Changing a helical minibinder against a Butyrivibrio SMI1/KNR4 protein

The target is an SMI1/KNR4 family (SUKH-1) protein from Butyrivibrio, or possibly one domain of it: MTLKELFEKYCAMSEWGYVCNGHCVELTPATEEEIKAFRTICDKYGVEQKIVAELEEYYRQNNNFFDYFRCDEESLFGWWDDDQKCIWFGCVDDNSFIYDANTHKYAIGEAGSNDFGEYDTFMEMLEAYLKYGYELGANC

The starting binder is an 80-residue miniprotein: SRLEIILKKLKRLKKKKVNPKPAKAIVKSIVKRRLSKEEAEKIIKEVLDVEVENQEEAKKMIEEAIEKVEELIKEEEKKQ

Folding the sequences together gives this model.
């Protein structure tokens, strides 16, 4: 399933889905300059190459989903403290999207937790969250 | 109501350990999910145009967002 097909599947079915709240499902790829800056940020935080590749694959297809799914300094942070080592790469609502270097999983949750879920791949994480946004819209 | 949902989320965020780096992005997302573009941009400009470098500054910014949302709730109550 392509990224466009995935978005169309869930966003067309819900007013509360990602970006379909009055916006087009048009994909806006990152430029090569934005990808270079993204790689510099990943190097700064020591992000695993597998994760860099998965995120880059997404950003080469779409770099402006919810304003906070962008490969820039406003959207990408290293988050290191006593309890957690992660890269924060976006949020929707109060749910943060991270990759946790201790568990080697993507996670979604409030303030960088995993209380929404944990996922092995970026695309599994994305589909799970799109399903959530669809269900939230259907129930509200 | 949409404003009451925003208020609950901001108050919950304030109670947590908040990483100051993504704090603006989180508040911005909470607001943009539920308000029109014009309403959201007004709050963002009034509340998030500050420097946030530590936990205390993040909490202060979140409190100012809470106060702004409470003000808007009171304005809606007067219309009724």
């Amino acid at each position: 399933m392509t990224l466009k097909e995935l978005f169309e599947k869930y966003c067309a079915m819900s007013e509360w889905g990602y970006v379909c709240n009055g916006h087009c499902v048009e994909l806006t790829p990152a430029t090569e300059e934005e990808i270079k800056a993204f790689r510099t940020i990943c190097d700064k935080y020591g992000v695993e190459q597998k994760i860099v590749a998965e995120l880059e694959e997404y950003y080469r297809q779409n770099n402006n989903f919810f304003d906070y799914f962008r490969c820039d300094e406003e959207s990408l942070f290293g988050w290191w403290d006593d309890d957690q080592k992660c890269i924060w790469f976006g949020c929707v609502d109060d749910n943060s999207f991270i990759y946790d270097a201790n568990t080697h999983k993507y996670a979604i949750g409030e303030a960088g937790s995993n209380d929404f879920g944990e996922y092995d791949t970026f695309m599994e994480m994305l589909e799970a969250y799109l399903k959530y946004g669809y269900e939230l819209g259907a129930n509200c | 109501s949409r404003l009451e949902i925003i208020l609950k989320k901001l108050k919950r965020l304030k109670k947590k350990k908040v990483n100051p780096k993504p704090a603006k992005a989180i508040v911005k997302s909470i607001v943009k999910r539920r308000l029109s573009k014009e309403e959201a941009e007004k709050i963002i400009k009034e509340v998030l145009d500050v420097e946030v470098e530590n936990q205390e500054e993040a909490k202060k910014m979140i409190e100012e967002a809470i106060e702004k949302v409470e003000e808007l709730i009171k304005e809606e109550e007067k219309k009724q």

The site on the target mixes acidic side chains, including Asp81, Asp93, Asp94 and Glu110, with aromatic and nonpolar ones, including Tyr68, Trp79, Trp88 and Val92. The binder lays its second helix across this surface, while its first helix and the connecting loop offer lysines and an arginine to the acids. All structures and binding outcomes here are computed predictions rather than measurements. Each candidate is compared with its parent, the best design up to that point.

The first candidate combines Asn19Pro with Ile30Leu and is predicted to be neutral. In the binder's loop, Asn19 lies against target Trp79, whereas the proline meets target Leu76 and Trp88 in a shifted pose. On the second helix, Leu30 keeps the isoleucine's contact with target Asp94 but loses Asp93, and elsewhere binder Lys9 replaces Lys16 as a partner of target Glu110. The gains and losses seem to cancel, and the starting design remains the parent.

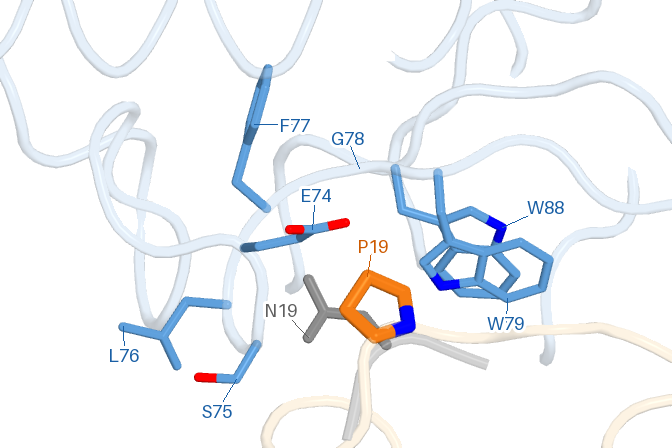
Asn19Pro near target Leu76, Trp79 and Trp88, with the old binder overlaid on the new pose, the old side chain gray, the new one orange and target residues blue. Each close-up shows one of several predicted models, with close polar atoms joined by dashes; the text counts only contacts that most of the models share.

Lys9Glu with Lys17Ala is predicted to diminish binding. In the parent, Lys9 on the first helix forms salt bridges to target Asp93 and Asp94, and Lys17 in the loop pairs with target Asp81. The candidate cannot be placed reliably on the target. Putting a carboxylate beside two aspartates is a plausible cause, though losing the loop's charge may also matter.

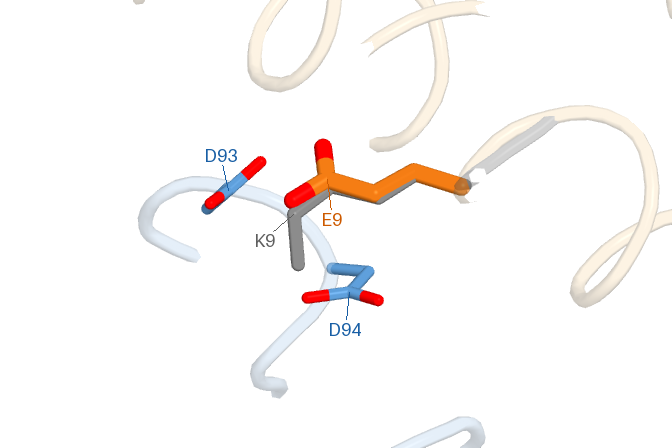
Lys9Glu, overlaid on the parent's pose, beside target Asp93 and Asp94.

Pairing Lys9Glu with Ile26Leu is predicted to be damaging too. Ile26, on the second helix, rests against target Asp94 in the parent, but the candidate does not settle into a dependable position. The recurring glutamate makes charge repulsion the natural suspect, and we learn little about the leucine.

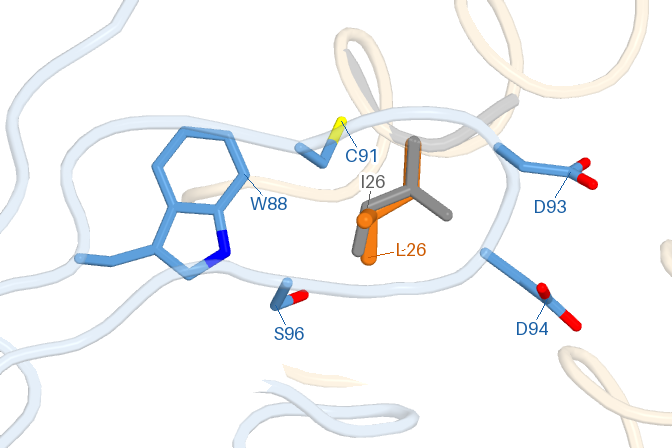
Ile26Leu, overlaid on the parent's pose, near target Trp88, Cys91 and Asp94.

With Lys21Leu and Ser29Asn, both on the second helix, the modelled interface deteriorates. Lys21 only grazes target Phe77, while Ser29 fits against target Tyr68 and hydrogen bonds to the target's Asp93 backbone. The larger asparagine may not reproduce that close fit, but the new placement is too uncertain to tell.

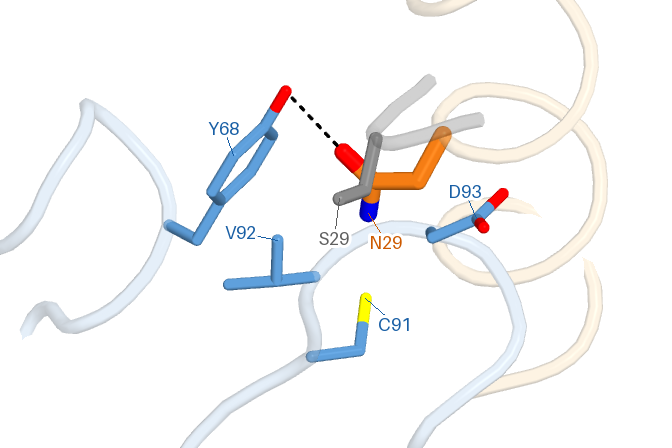
Ser29Asn among target Tyr68, Cys91, Val92 and Asp93.

Lys9Val with Lys21Thr is predicted to be tolerated, without displacing the parent. Val9 gives up the salt bridges but still touches target Asp94, and Thr21 meets target Gly78. As the binder shifts, its Arg12 pairs with Asp94, possibly covering for the lysine. Position 9 thus seems to accept a neutral residue more readily than an acid.

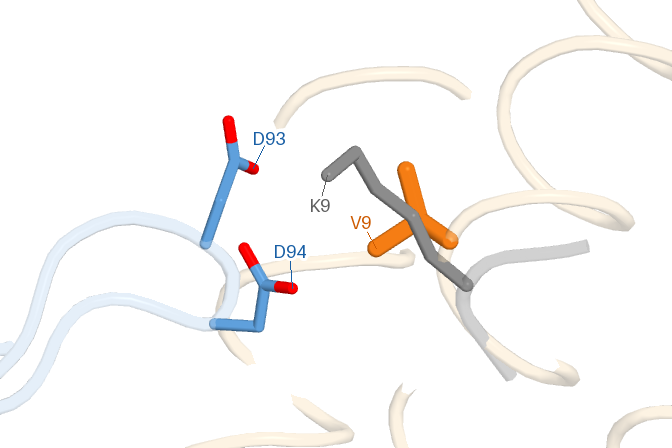
Lys9Val beside target Asp93 and Asp94.

Pro22Asp and Lys24Arg together are predicted to be deleterious. Pro22, early in the second helix, sits against target Trp88, whereas Lys24 has no consistent partner. No convincing complex emerges, perhaps because an aspartate is costly to strip of water beside an indole ring.

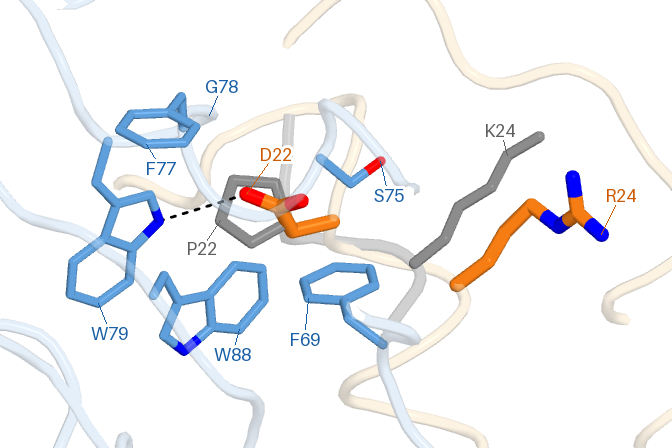
Pro22Asp and Lys24Arg with target Phe77, Trp79 and Trp88.

Ile26Arg with Lys28Leu is predicted to diminish binding. The parent's Ile26 contacts target Asp94, and its Lys28 merely brushes target Tyr68. Arginine might look attractive near an aspartate, yet the binder's position becomes uncertain, so this spot may need a compact nonpolar group instead.

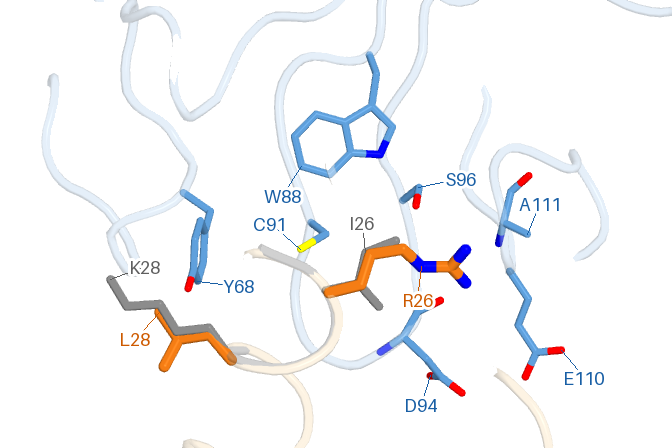
Ile26Arg and Lys28Leu, overlaid on the parent's pose, with target Tyr68, Trp88 and Asp94.

For Ile30Arg plus Arg34Asn, the modelled interface deteriorates. These changes to the second helix remove an isoleucine lying against target Asp93 and Asp94 and an arginine that forms a salt bridge to Asp93. Moving the positive charge back one helical turn apparently cannot replace them, and the binding geometry is left in doubt.

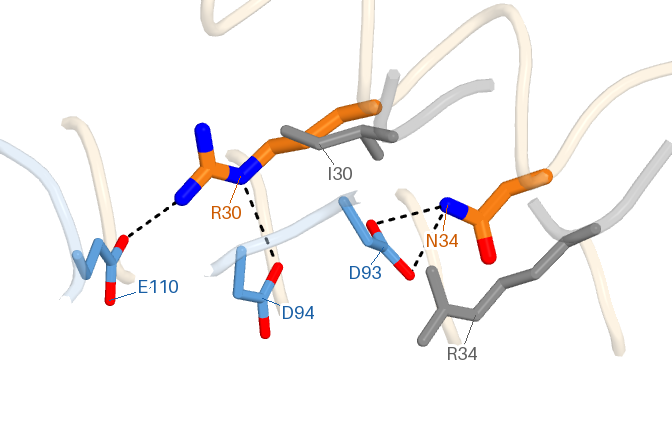
Ile30Arg and Arg34Asn near target Asp93, Asp94 and Glu110.

Lys28Val with Ile30Asn is predicted to be damaging. The binder's placement is again unresolved. Since Lys28 has so little contact, the likelier cause is the loss of Ile30 against the target's aspartates. That would fit a nonpolar preference, with leucine tolerated there and arginine accompanying a decline.

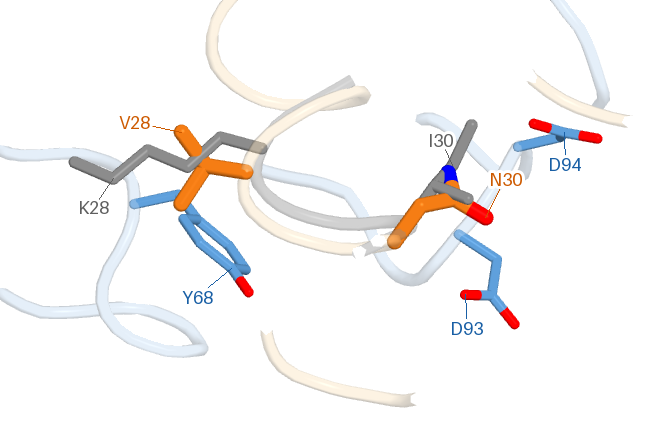
Ile30Asn and Lys28Val with target Tyr68, Asp93 and Asp94.

Ile30Met with Arg33Phe is predicted to boost binding. Methionine preserves the contacts with target Asp93 and Asp94. One turn further along, where Arg33 leans on target Val92, the phenylalanine covers both Val92 and Asp93. A rigid ring plausibly suits this patch better than a flexible, charged chain, although the two changes cannot be separated. Both enter the new parent.

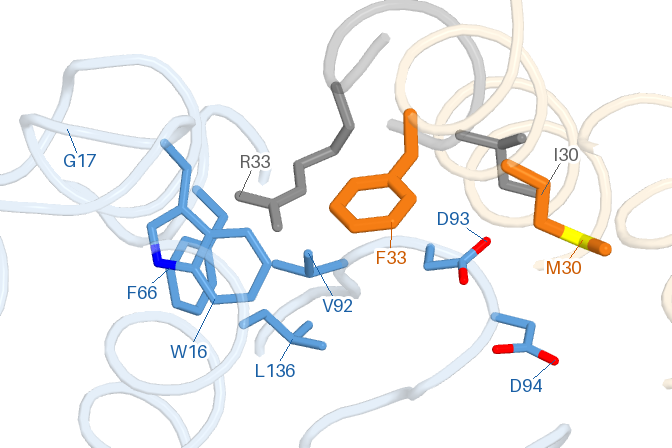
Arg33Phe and Ile30Met with target Trp16, Phe66, Val92 and Asp93.

Ser29Arg with Phe33Lys is predicted to be strongly deleterious. The binder loses both the serine that bonds to the target's Asp93 backbone and the ring over target Val92, and has no trustworthy placement. Extra positive charge appears a poor substitute for fit, even on an acidic target.

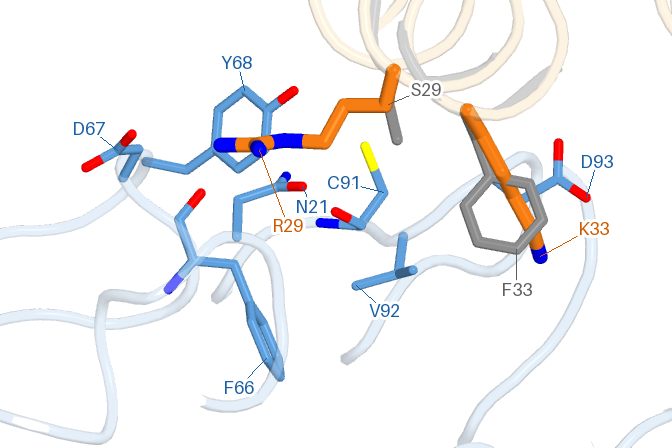
Phe33Lys and Ser29Arg, overlaid on the parent's pose, near target Tyr68, Val92 and Asp93.

Asn19Pro returns with Ala25Met, and the pair is predicted to be advantageous. Pro19 trades target Trp79 for Trp80 and Trp88. Ala25, on the second helix, touches target Tyr68 and Trp88, with a backbone hydrogen bond to the tyrosine, whereas Met25 lies against target Tyr68 and Phe69. Binder Lys32 also settles against Tyr68. More nonpolar surface among these rings probably helps, and both changes are carried forward.

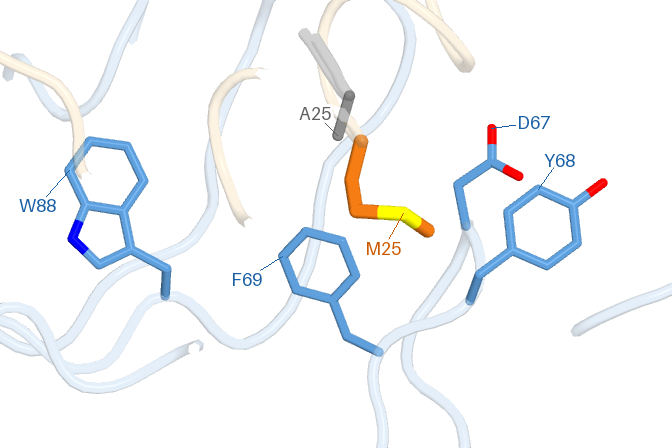
Ala25Met among target Tyr68, Phe69 and Trp88.

With Pro19Thr and Lys32Phe, the modelled interface deteriorates. The pose moves, and Thr19 leaves the tryptophans to hydrogen bond with the target's Gly78 backbone. Phe32, late in the second helix, finds no lasting partner, forfeiting the lysine's salt bridge to target Asp67 and hydrogen bond to target Tyr68. Either loss could be responsible.

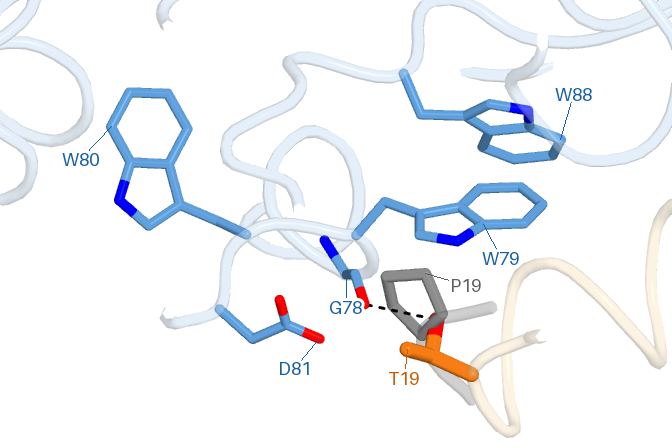
Pro19Thr near target Gly78, Trp80 and Trp88.

Lys17Asn with Pro22Met is predicted to diminish binding. Asn17 drops the salt bridge to target Asp81, while Met22 keeps target Trp88 and adds Gly78 and Trp79 as the binder repositions. The added packing may not repay the lost ion pair, or the bulk may itself be unwelcome.

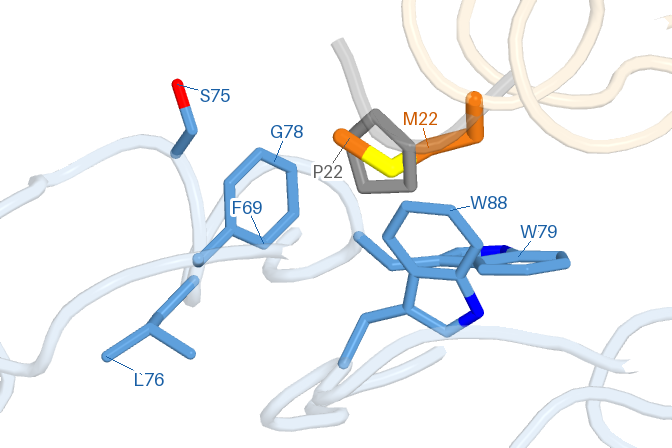
Pro22Met beside target Gly78, Trp79 and Trp88.

Lys21Arg with Ser29Asn is predicted to be severely damaging. Residue 21 exchanges contact with target Ser75 for a hydrogen bond to target Tyr45. Asn29 touches target Tyr68 and Cys91 but lacks the serine's bond to the Asp93 backbone. Each replacement of Ser29 has accompanied a decline, which suggests this bond matters.

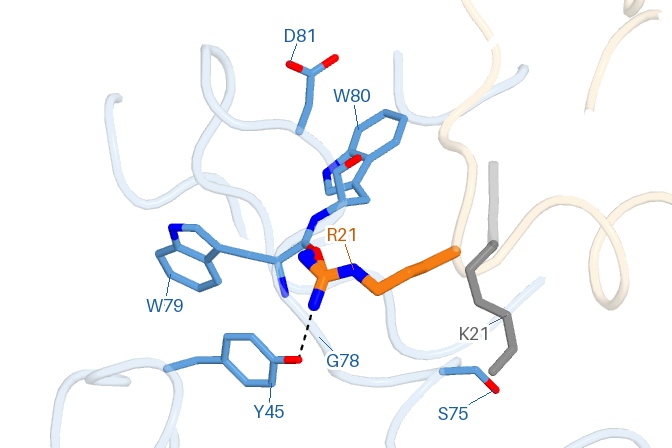
Lys21Arg with target Tyr45 and Ser75, the old binder overlaid on the new pose.

Given Ile26Leu and Lys32His, the modelled interface improves, and this becomes the parent. Leu26 meets target Cys91 and Asp94 just as isoleucine does, while His32 stays against target Tyr68 without the lysine's polar bonds. These local contacts do not explain the gain. It may arise nearby, where binder Lys21 now bonds to the target's Glu73 backbone and binder Lys28 pairs with target Glu74.

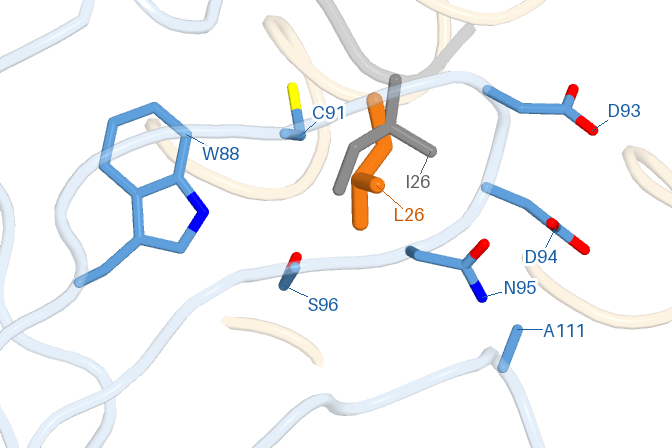
Ile26Leu among target Trp88, Cys91, Asp94 and Ala111.

Pro22Gly with Arg34Gln is predicted to diminish binding sharply. Glycine gives up most of the proline's contact with target Trp80 and Trp88, and Gln34 reduces the salt bridge with target Asp93 to a hydrogen bond. Neighbouring binder Phe33 also leaves target Tyr18 and Phe66 and picks up His23, so the lost charge may unsettle this end of the helix.

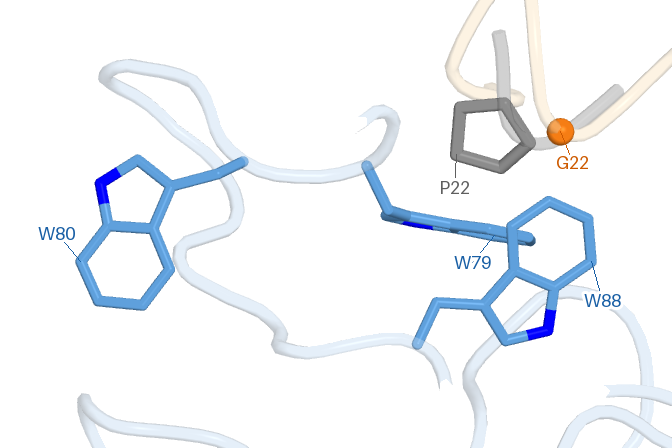
Pro22Gly beside target Trp79, Trp80 and Trp88.

Pro22Gly with Lys78Ala is predicted to be beneficial, and both changes are kept. Gly22 only skims target Phe77 and Trp88, but binder Pro19 now contacts both rings, and binder Lys17 regains its salt bridge to target Asp81. Glycine may let the loop settle. Binder position 78, on the fourth helix, has no persistent target contact before or after, so any contribution is unexplained. The comparison points to Arg34Gln as the previous candidate's main liability.

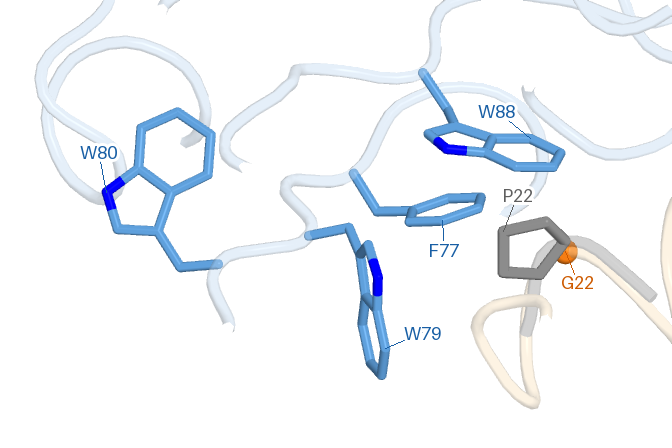
Pro22Gly with target Phe77, Trp79, Trp80 and Trp88.

Phe33Val with Arg34Asp is predicted to be highly deleterious. The parent's Phe33 spans target Trp16, Phe66, Val92 and Asp93, and its Arg34 pairs with Asp93. The candidate fails to form a credible complex, presumably because valine is too short for that patch and aspartate sets like charges together.

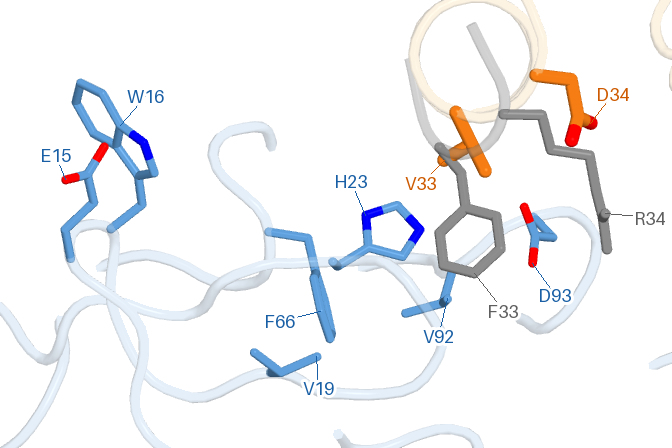
Phe33Val and Arg34Asp near target Trp16, Phe66, Val92 and Asp93.

The best design carries Asn19Pro, Pro22Gly, Ala25Met, Ile26Leu, Ile30Met, Lys32His, Arg33Phe and Lys78Ala. Its interface is confidently modelled and predicted to be far better than the starting one. Its sequence is: SRLEIILKKLKRLKKKKVPPKGAKMLVKSMVHFRLSKEEAEKIIKEVLDVEVENQEEAKKMIEEAIEKVEELIKEEEAKQ

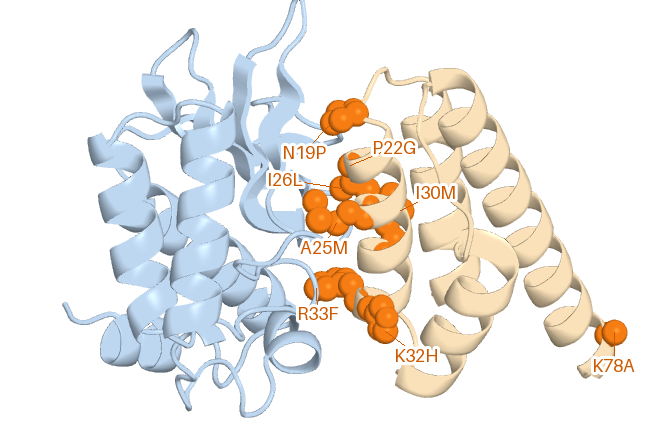
The whole final complex, with the target pale blue, the binder pale orange and side chains that differ from the start as orange spheres.

The predictions favor a second helix with a largely nonpolar face: Met25 among target Tyr68, Phe77 and Trp88, Leu26 against target Trp88 and Cys91, Met30 over target Asp94, and Phe33 on the target's Trp16, Phe66 and Val92 patch. Beside that face they favor a small Ser29 bonded to the target's Asp93 backbone, a positive Arg34 paired with that aspartate's side chain, and His32 against target Tyr68. Around the binder's loop, Pro19 and Gly22 appear to suit the aromatic surface, while binder Lys9, Arg12 and Lys17 answer the surrounding acids.

Because the changes come in pairs, these assignments remain inferences. The predictions argue against acids at binder positions 9, 22 and 34, arginine at 26, polar or charged residues at 30, larger side chains at 29, and giving up the ring at 33 or the positive charge at 34.